Engineer: The target is a CpXC domain-containing protein from Acidobacteriota: MALDERDFFISRNDTRSDRLTCPRCKRVNEYQMRWVVRTRKDRIPPGADERDRALFAKLRDYMIRVDDSVTCKTCGKKFDIPSQHSLVFLQT

The starting minibinder is: SKKKKKKSKGKKEEMIEEYADEIIDLAEEMLEEGKLKPEIKKIYRAYIKAGKSKSKKDLQAAMKLFKKYGPSKSSNNSILAMQNAQTILDLLNQ

Co-folded model of the target and the binder:
């Protein structure tokens, strides 16, 4: 194993607002969601071999939402956040 | 000779096959390299299943496992496989 994710990406924590509909009371509220944003480095790191160069060329920036559930601000029901947009690849 | 004898296959289907083949290769490489924690093996096995089936269900299941166990513990193989899985899902939704 030559290099791993930490060698190719810079990670940042980011907080973003999201509006979610409670499945119980149907109210829409805003919630603060924690994301990790991973940005590919500008230059390939030292120690990279040919395999690492091929991987590096293909990697895209992305972000992942850390939070999996919220508590409804209106009725107090804890519910899961839909996962279909919890991983986002960013355009370059 | 072995593949690509299909008639009138679109460029989209060819791209999906290429991305799926890469998912399988990346995942098999990791399973062969050495000892992996059980939760990480589950991710790579799910990727292989998804690459073989190319179904939305299996691709989404593999990505759920990645999000649960993978982001802070992943190799670059897993990141690229996840990237390919998302690309296939995007193509299937067109």

Analyst: All structures and binding changes here are computed, not measured.

Engineer: Binder R45 has no steady target contact, and N77 grazes target R51 and L55. Does R45→K/N77→E favour binding or disfavour it?

Analyst: The prediction favours it, making this the baseline. E77 packs against both residues and forms a salt bridge with R51. K45 stays uninvolved, so the new charge pair is the likelier cause.

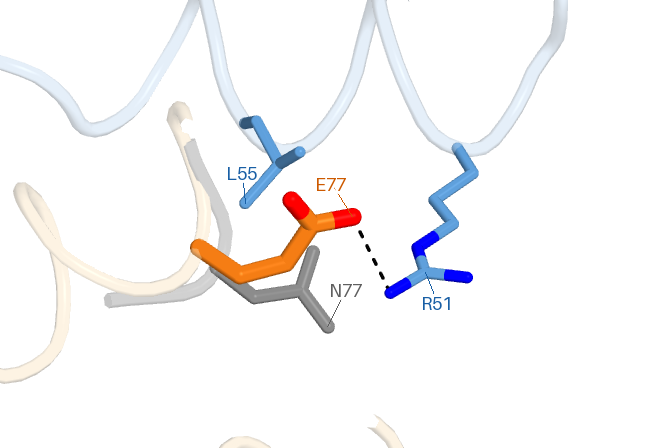
N77→E beside target R51 and L55, with the old side chain gray, the new one orange and target residues blue. Only one of the repeated predictions is pictured each time, with dashes for its possible hydrogen bonds; the description keeps to bonds found in a majority of the models.

Engineer: Binder S72 skims target E5 and R38, while N76 hydrogen-bonds to the L3 and D4 backbone and touches D4, F8 and L59. How does S72→T/N76→L affect binding strength?

Analyst: Predicted strength increases, and both mutations stay. T72 makes no steady contact, but L76 nestles against target F8, D52, L55, F56 and L59. This largely hydrophobic pocket probably suits leucine better than a polar amide.

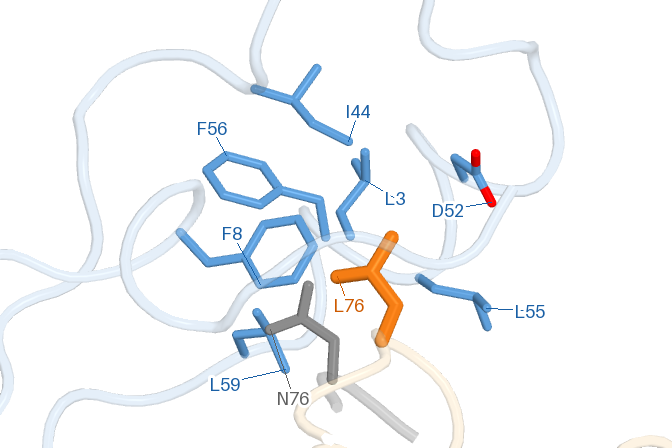
N76→L among target F8, L55, F56 and L59.

Engineer: Binder I79 packs against target F8, F9 and L59, L80 against L55, K58 and L59, and M82 against Y62 and L87. Does I79→L/L80→I/M82→G strengthen the hold?

Analyst: No, modelled binding weakens, so the baseline stands. L79 trades target F8 for Y62, I80 keeps the same partners, and G82 only brushes F89. Glycine removes packing and tends to destabilise helices, but its share isn't isolated.

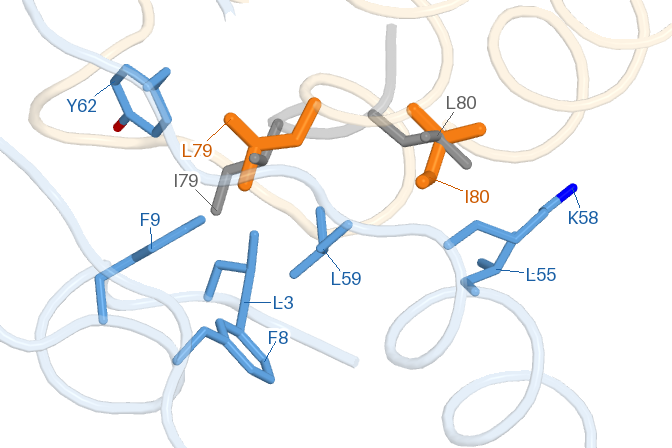
I79→L/L80→I near target F8, F9, L55 and L59.

Engineer: Binder Q60 grazes target Q84, and L76 sits in the pocket. Is Q60→E/L76→A favourable?

Analyst: It is predicted to be unfavourable and is dropped. E60 hydrogen-bonds to target S83, but A76 reaches only F8 and L55. Alanine probably leaves the pocket underfilled.

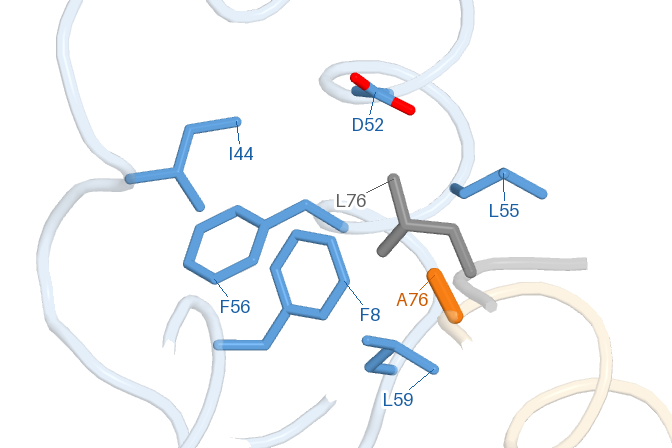
L76→A with target F8, L55, F56 and L59.

Engineer: Binder F66 has no steady contact, and M82 rests on target Y62 and L87. What does F66→L/M82→R do to binding?

Analyst: Computed strength rises, giving a new baseline. L66 hardly reaches target L3. R82 keeps methionine's packing and adds a salt bridge to E5 and a hydrogen bond to Y62, which plausibly outweigh having target R38 nearby. The binder's loop also engages: T72 and S74 form backbone hydrogen bonds with target D4, and K73 pairs with D7.

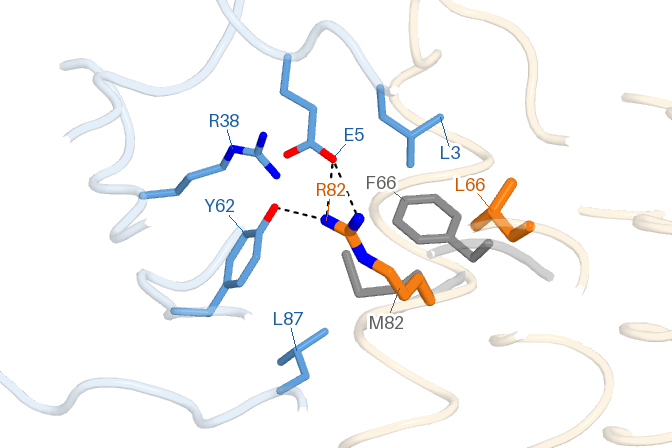
F66→L/M82→R near target L3, E5, R38, Y62 and L87.

Engineer: Binder E77 pairs with target R51 and packs on L55. Q83 hydrogen-bonds to the K58 and R60 backbone and touches L59, R60 and F89. Does E77→D/Q83→H tighten binding?

Analyst: No, it is expected to loosen, so we keep the baseline. The shorter D77 retains the salt bridge but loses its packing. H83 gains contact with target Y62 but gives up the K58 bond. Either loss could matter.

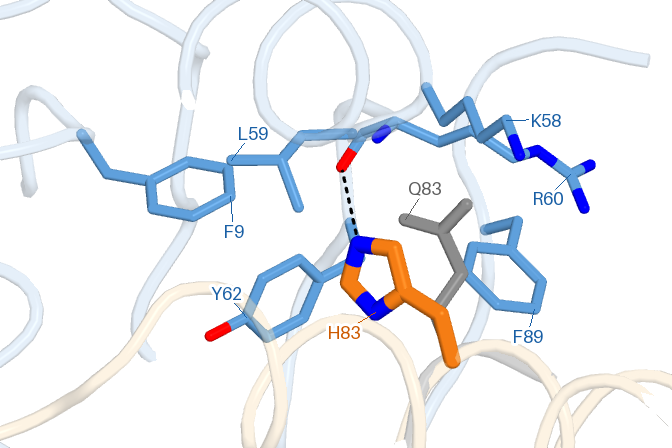
Q83→H beside target K58, R60, Y62 and F89.

Engineer: Binder S74 bonds to the backbone of target D4, and E77 meets R51 and L55. Does S74→G/E77→H help or hurt?

Analyst: It hurts in the prediction and is set aside. H77 touches target L55 but loses the R51 salt bridge, as expected for a mostly neutral side chain. The loop's links to target D4 and D7 also go, leaving the cause uncertain.

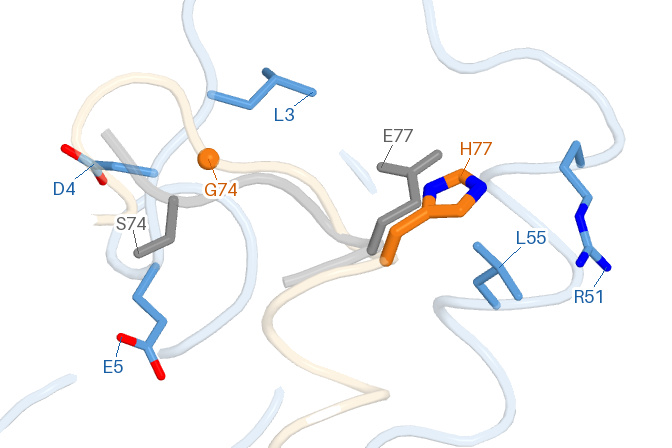
S74→G/E77→H near target D4, R51 and L55.

Engineer: Binder K67 bonds to the backbone of target R65 and pairs with D68, while S74 holds D4. What is the impact of K67→L/S74→D?

Analyst: Predicted strength falls sharply, and neither is kept. The binder shifts position, and neither new residue makes steady contact. Leucine cannot replace lysine's polar bonds, and D74 may be repelled by the target's acidic D4, E5 and D7.

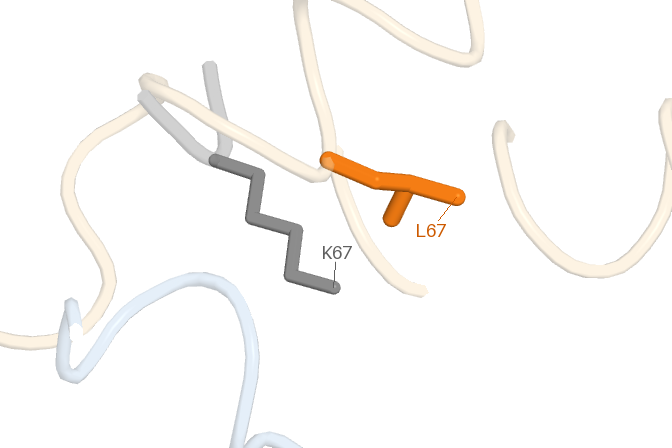
K67→L, with the baseline and variant overlaid.

Engineer: Binder P71 skims target L3, and T72 and S74 bond to the D4 backbone. Does P71→I/T72→D/S74→G improve the hold?

Analyst: No, predicted binding is far weaker, so the baseline remains. With no reliable placement of the binder, contacts cannot explain it. Removing proline and adding glycine might make the loop too flexible.

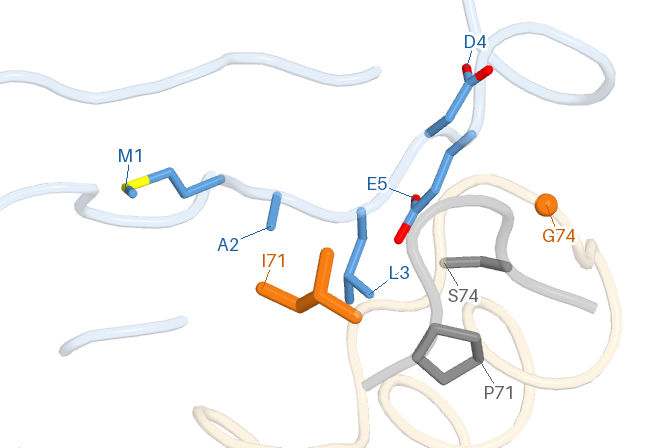
P71→I and S74→G overlaid on the baseline pose, near target residues M1 to E5.

Engineer: Binder R82 engages target E5, Y62 and L87, and binder T87 hydrogen-bonds to target R60. Does R82→I/T87→V favour binding?

Analyst: The prediction strongly disfavours it, and it is discarded. I82 only grazes target L87, while V87 packs against F89. Both lose their polar bonds, which nonpolar packing apparently cannot make up for here.

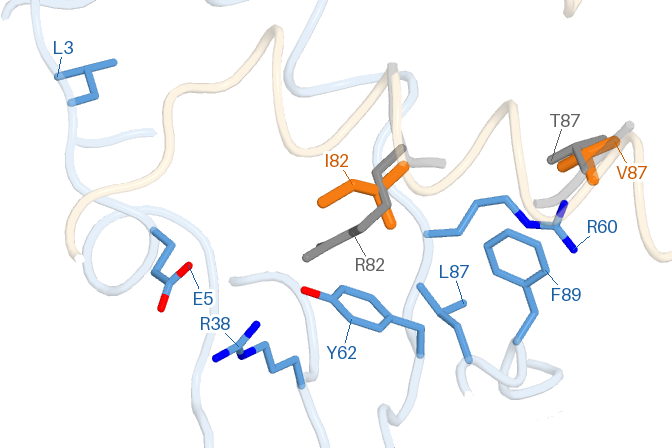
R82→I/T87→V near target E5, R60, Y62, L87 and F89.

Engineer: Binder E29 forms a salt bridge with target R51, and L76 fills the pocket. How does binding respond to E29→V/L76→I?

Analyst: Modelled strength decreases, leaving the baseline in place. V29 scarcely reaches target R51, and I76 keeps the hydrophobic partners but loses D52. The missing salt bridge or isoleucine's different branching could be responsible.

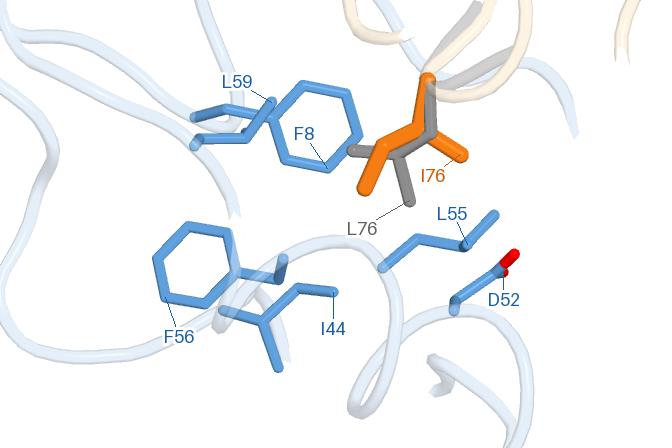
L76→I among target F8, D52, L55, F56 and L59.

Engineer: Binder E29 pairs with target R51, and K73 with D7. Does E29→Q/K73→T strengthen binding?

Analyst: No, predicted binding stays roughly level, and the baseline is unchanged. Q29 hydrogen-bonds to target R51, while T73 makes no steady contact and the loop's D4 bonds disappear. Neither salt bridge seems essential, and a polar partner may suffice at 29.

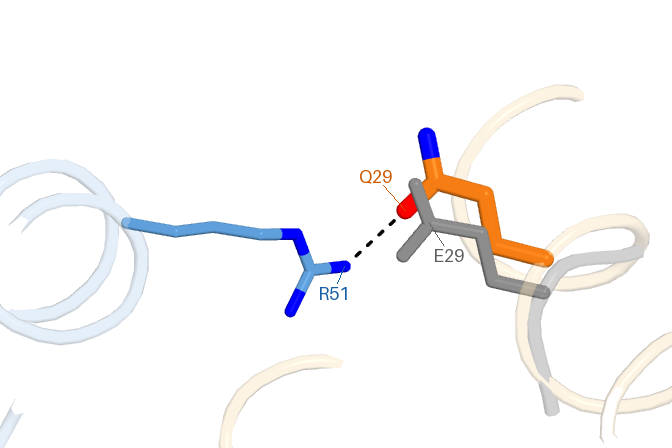
E29→Q beside target R51.

Engineer: Binder K73 pairs with target D7, and I79 packs against E5, F8, F9 and L59. Which way does K73→R/I79→T move binding?

Analyst: Downward in the prediction, so it is not adopted. R73 only skims target A2, L3 and D4, and T79 loses E5 and F8. Since losing the D7 pair was tolerated before, the smaller, more polar threonine is the likelier cause.

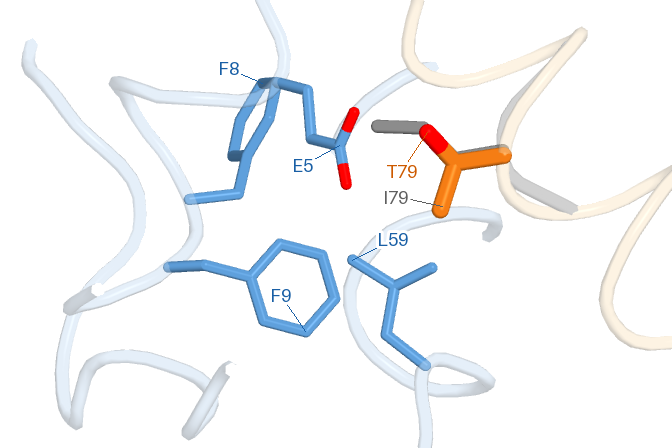
I79→T with target E5, F8, F9 and L59.

Engineer: Binder Q60 brushes target Q84, and L76 lies against the pocket around F8 and F56. What effect does Q60→D/L76→N have?

Analyst: Computed strength drops steeply, and we stay with the baseline. D60 bonds to target S83, but N76 touches only F8 and L55. Lost hydrophobic packing fits the earlier alanine result, although both steps also put an acid at binder position 60.

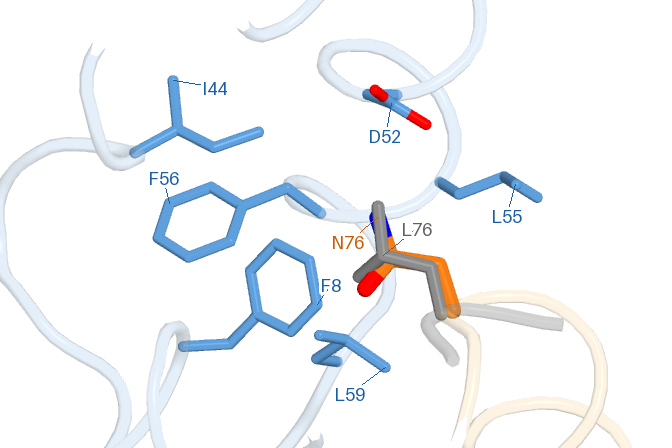
L76→N among target F8, L55, F56 and L59.

Engineer: Binder Q83 bonds to the backbone of target K58 and R60, and Q86 rests on L87 and F89. Does Q83→W/Q86→P firm up the hold?

Analyst: No, binding is predicted to be much weaker, and both are rejected. No dependable bound arrangement emerges. Tryptophan may crowd the site, and proline could break the binder's fourth helix.

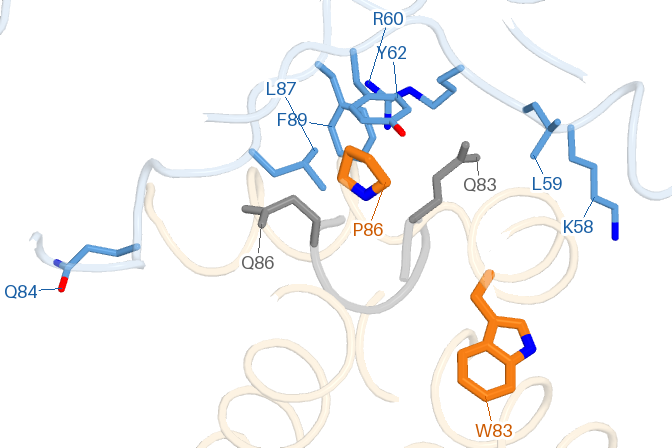
Q83→W/Q86→P overlaid on the baseline pose, near target K58, R60, L87 and F89.

Engineer: Binder K4 has no steady contact, Q60 grazes target Q84, and T72 bonds to the D4 backbone. Does K4→Y/Q60→L/T72→D favour binding or disfavour it?

Analyst: The prediction favours it, and all are kept. Y4 stays uninvolved, and D72 only skims target D4 and R6. L60 packs against target Q84, while binder M63, K67 and P71 gain packing on L87, I64 and E5 respectively. That may outweigh the lost loop bonds to D4 and D7, though no mutation is isolated.

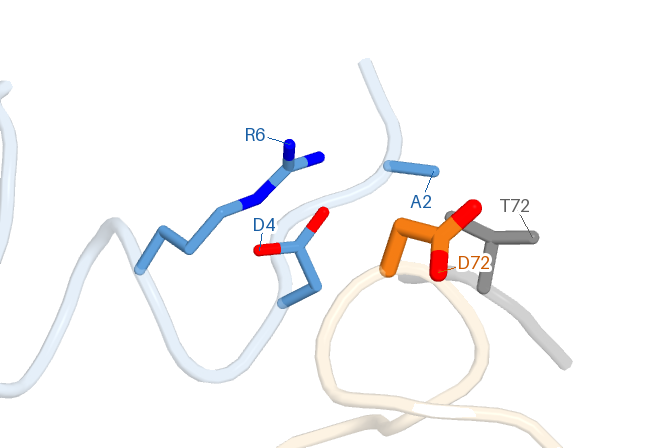
T72→D near target A2, D4 and R6.

Engineer: Which design comes out best overall?

Analyst: That one, with a confidently modelled interface and far better predicted binding than the start. It carries K4→Y/R45→K/Q60→L/F66→L/T72→D/N76→L/N77→E/M82→R: SKKYKKKSKGKKEEMIEEYADEIIDLAEEMLEEGKLKPEIKKIYKAYIKAGKSKSKKDLLAAMKLLKKYGPDKSSLESILARQNAQTILDLLNQ

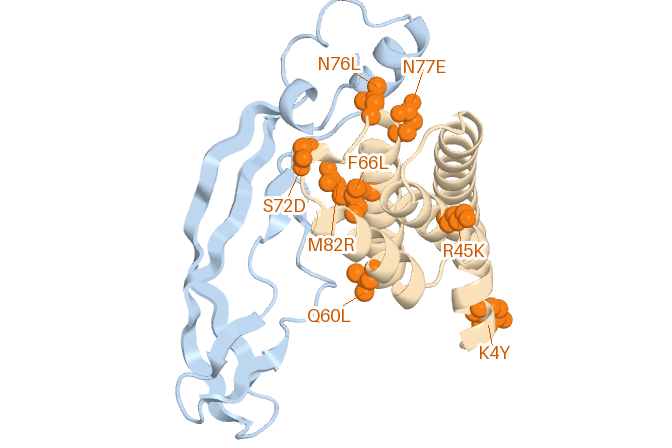
The whole complex, with the target pale blue, the binder pale orange and side chains changed from the start as orange spheres.

Engineer: So what does this target want from a binder?

Analyst: The predictions favour a hydrophobic core on the binder's fourth helix, with L76, I79 and L80 covering target F8, F9, L55 and L59. Around it they favour long polar side chains: E77 for target R51, R82 for E5 and Y62, and Q83 for the K58 and R60 backbone. Beyond that helix, they favour lysine at 67 for target R65 and D68, a polar residue at 29 for R51, and possibly leucine at 60 against Q84. The loop's bonds to target D4 and D7 look dispensable.

They disfavour small or polar residues at binder 76 and 79, losing the polar bonds at 67, 77 or 82, glycine or proline in the fourth helix, and perhaps loosening the loop at P71. Because mutations came in groups, each single preference remains an inference.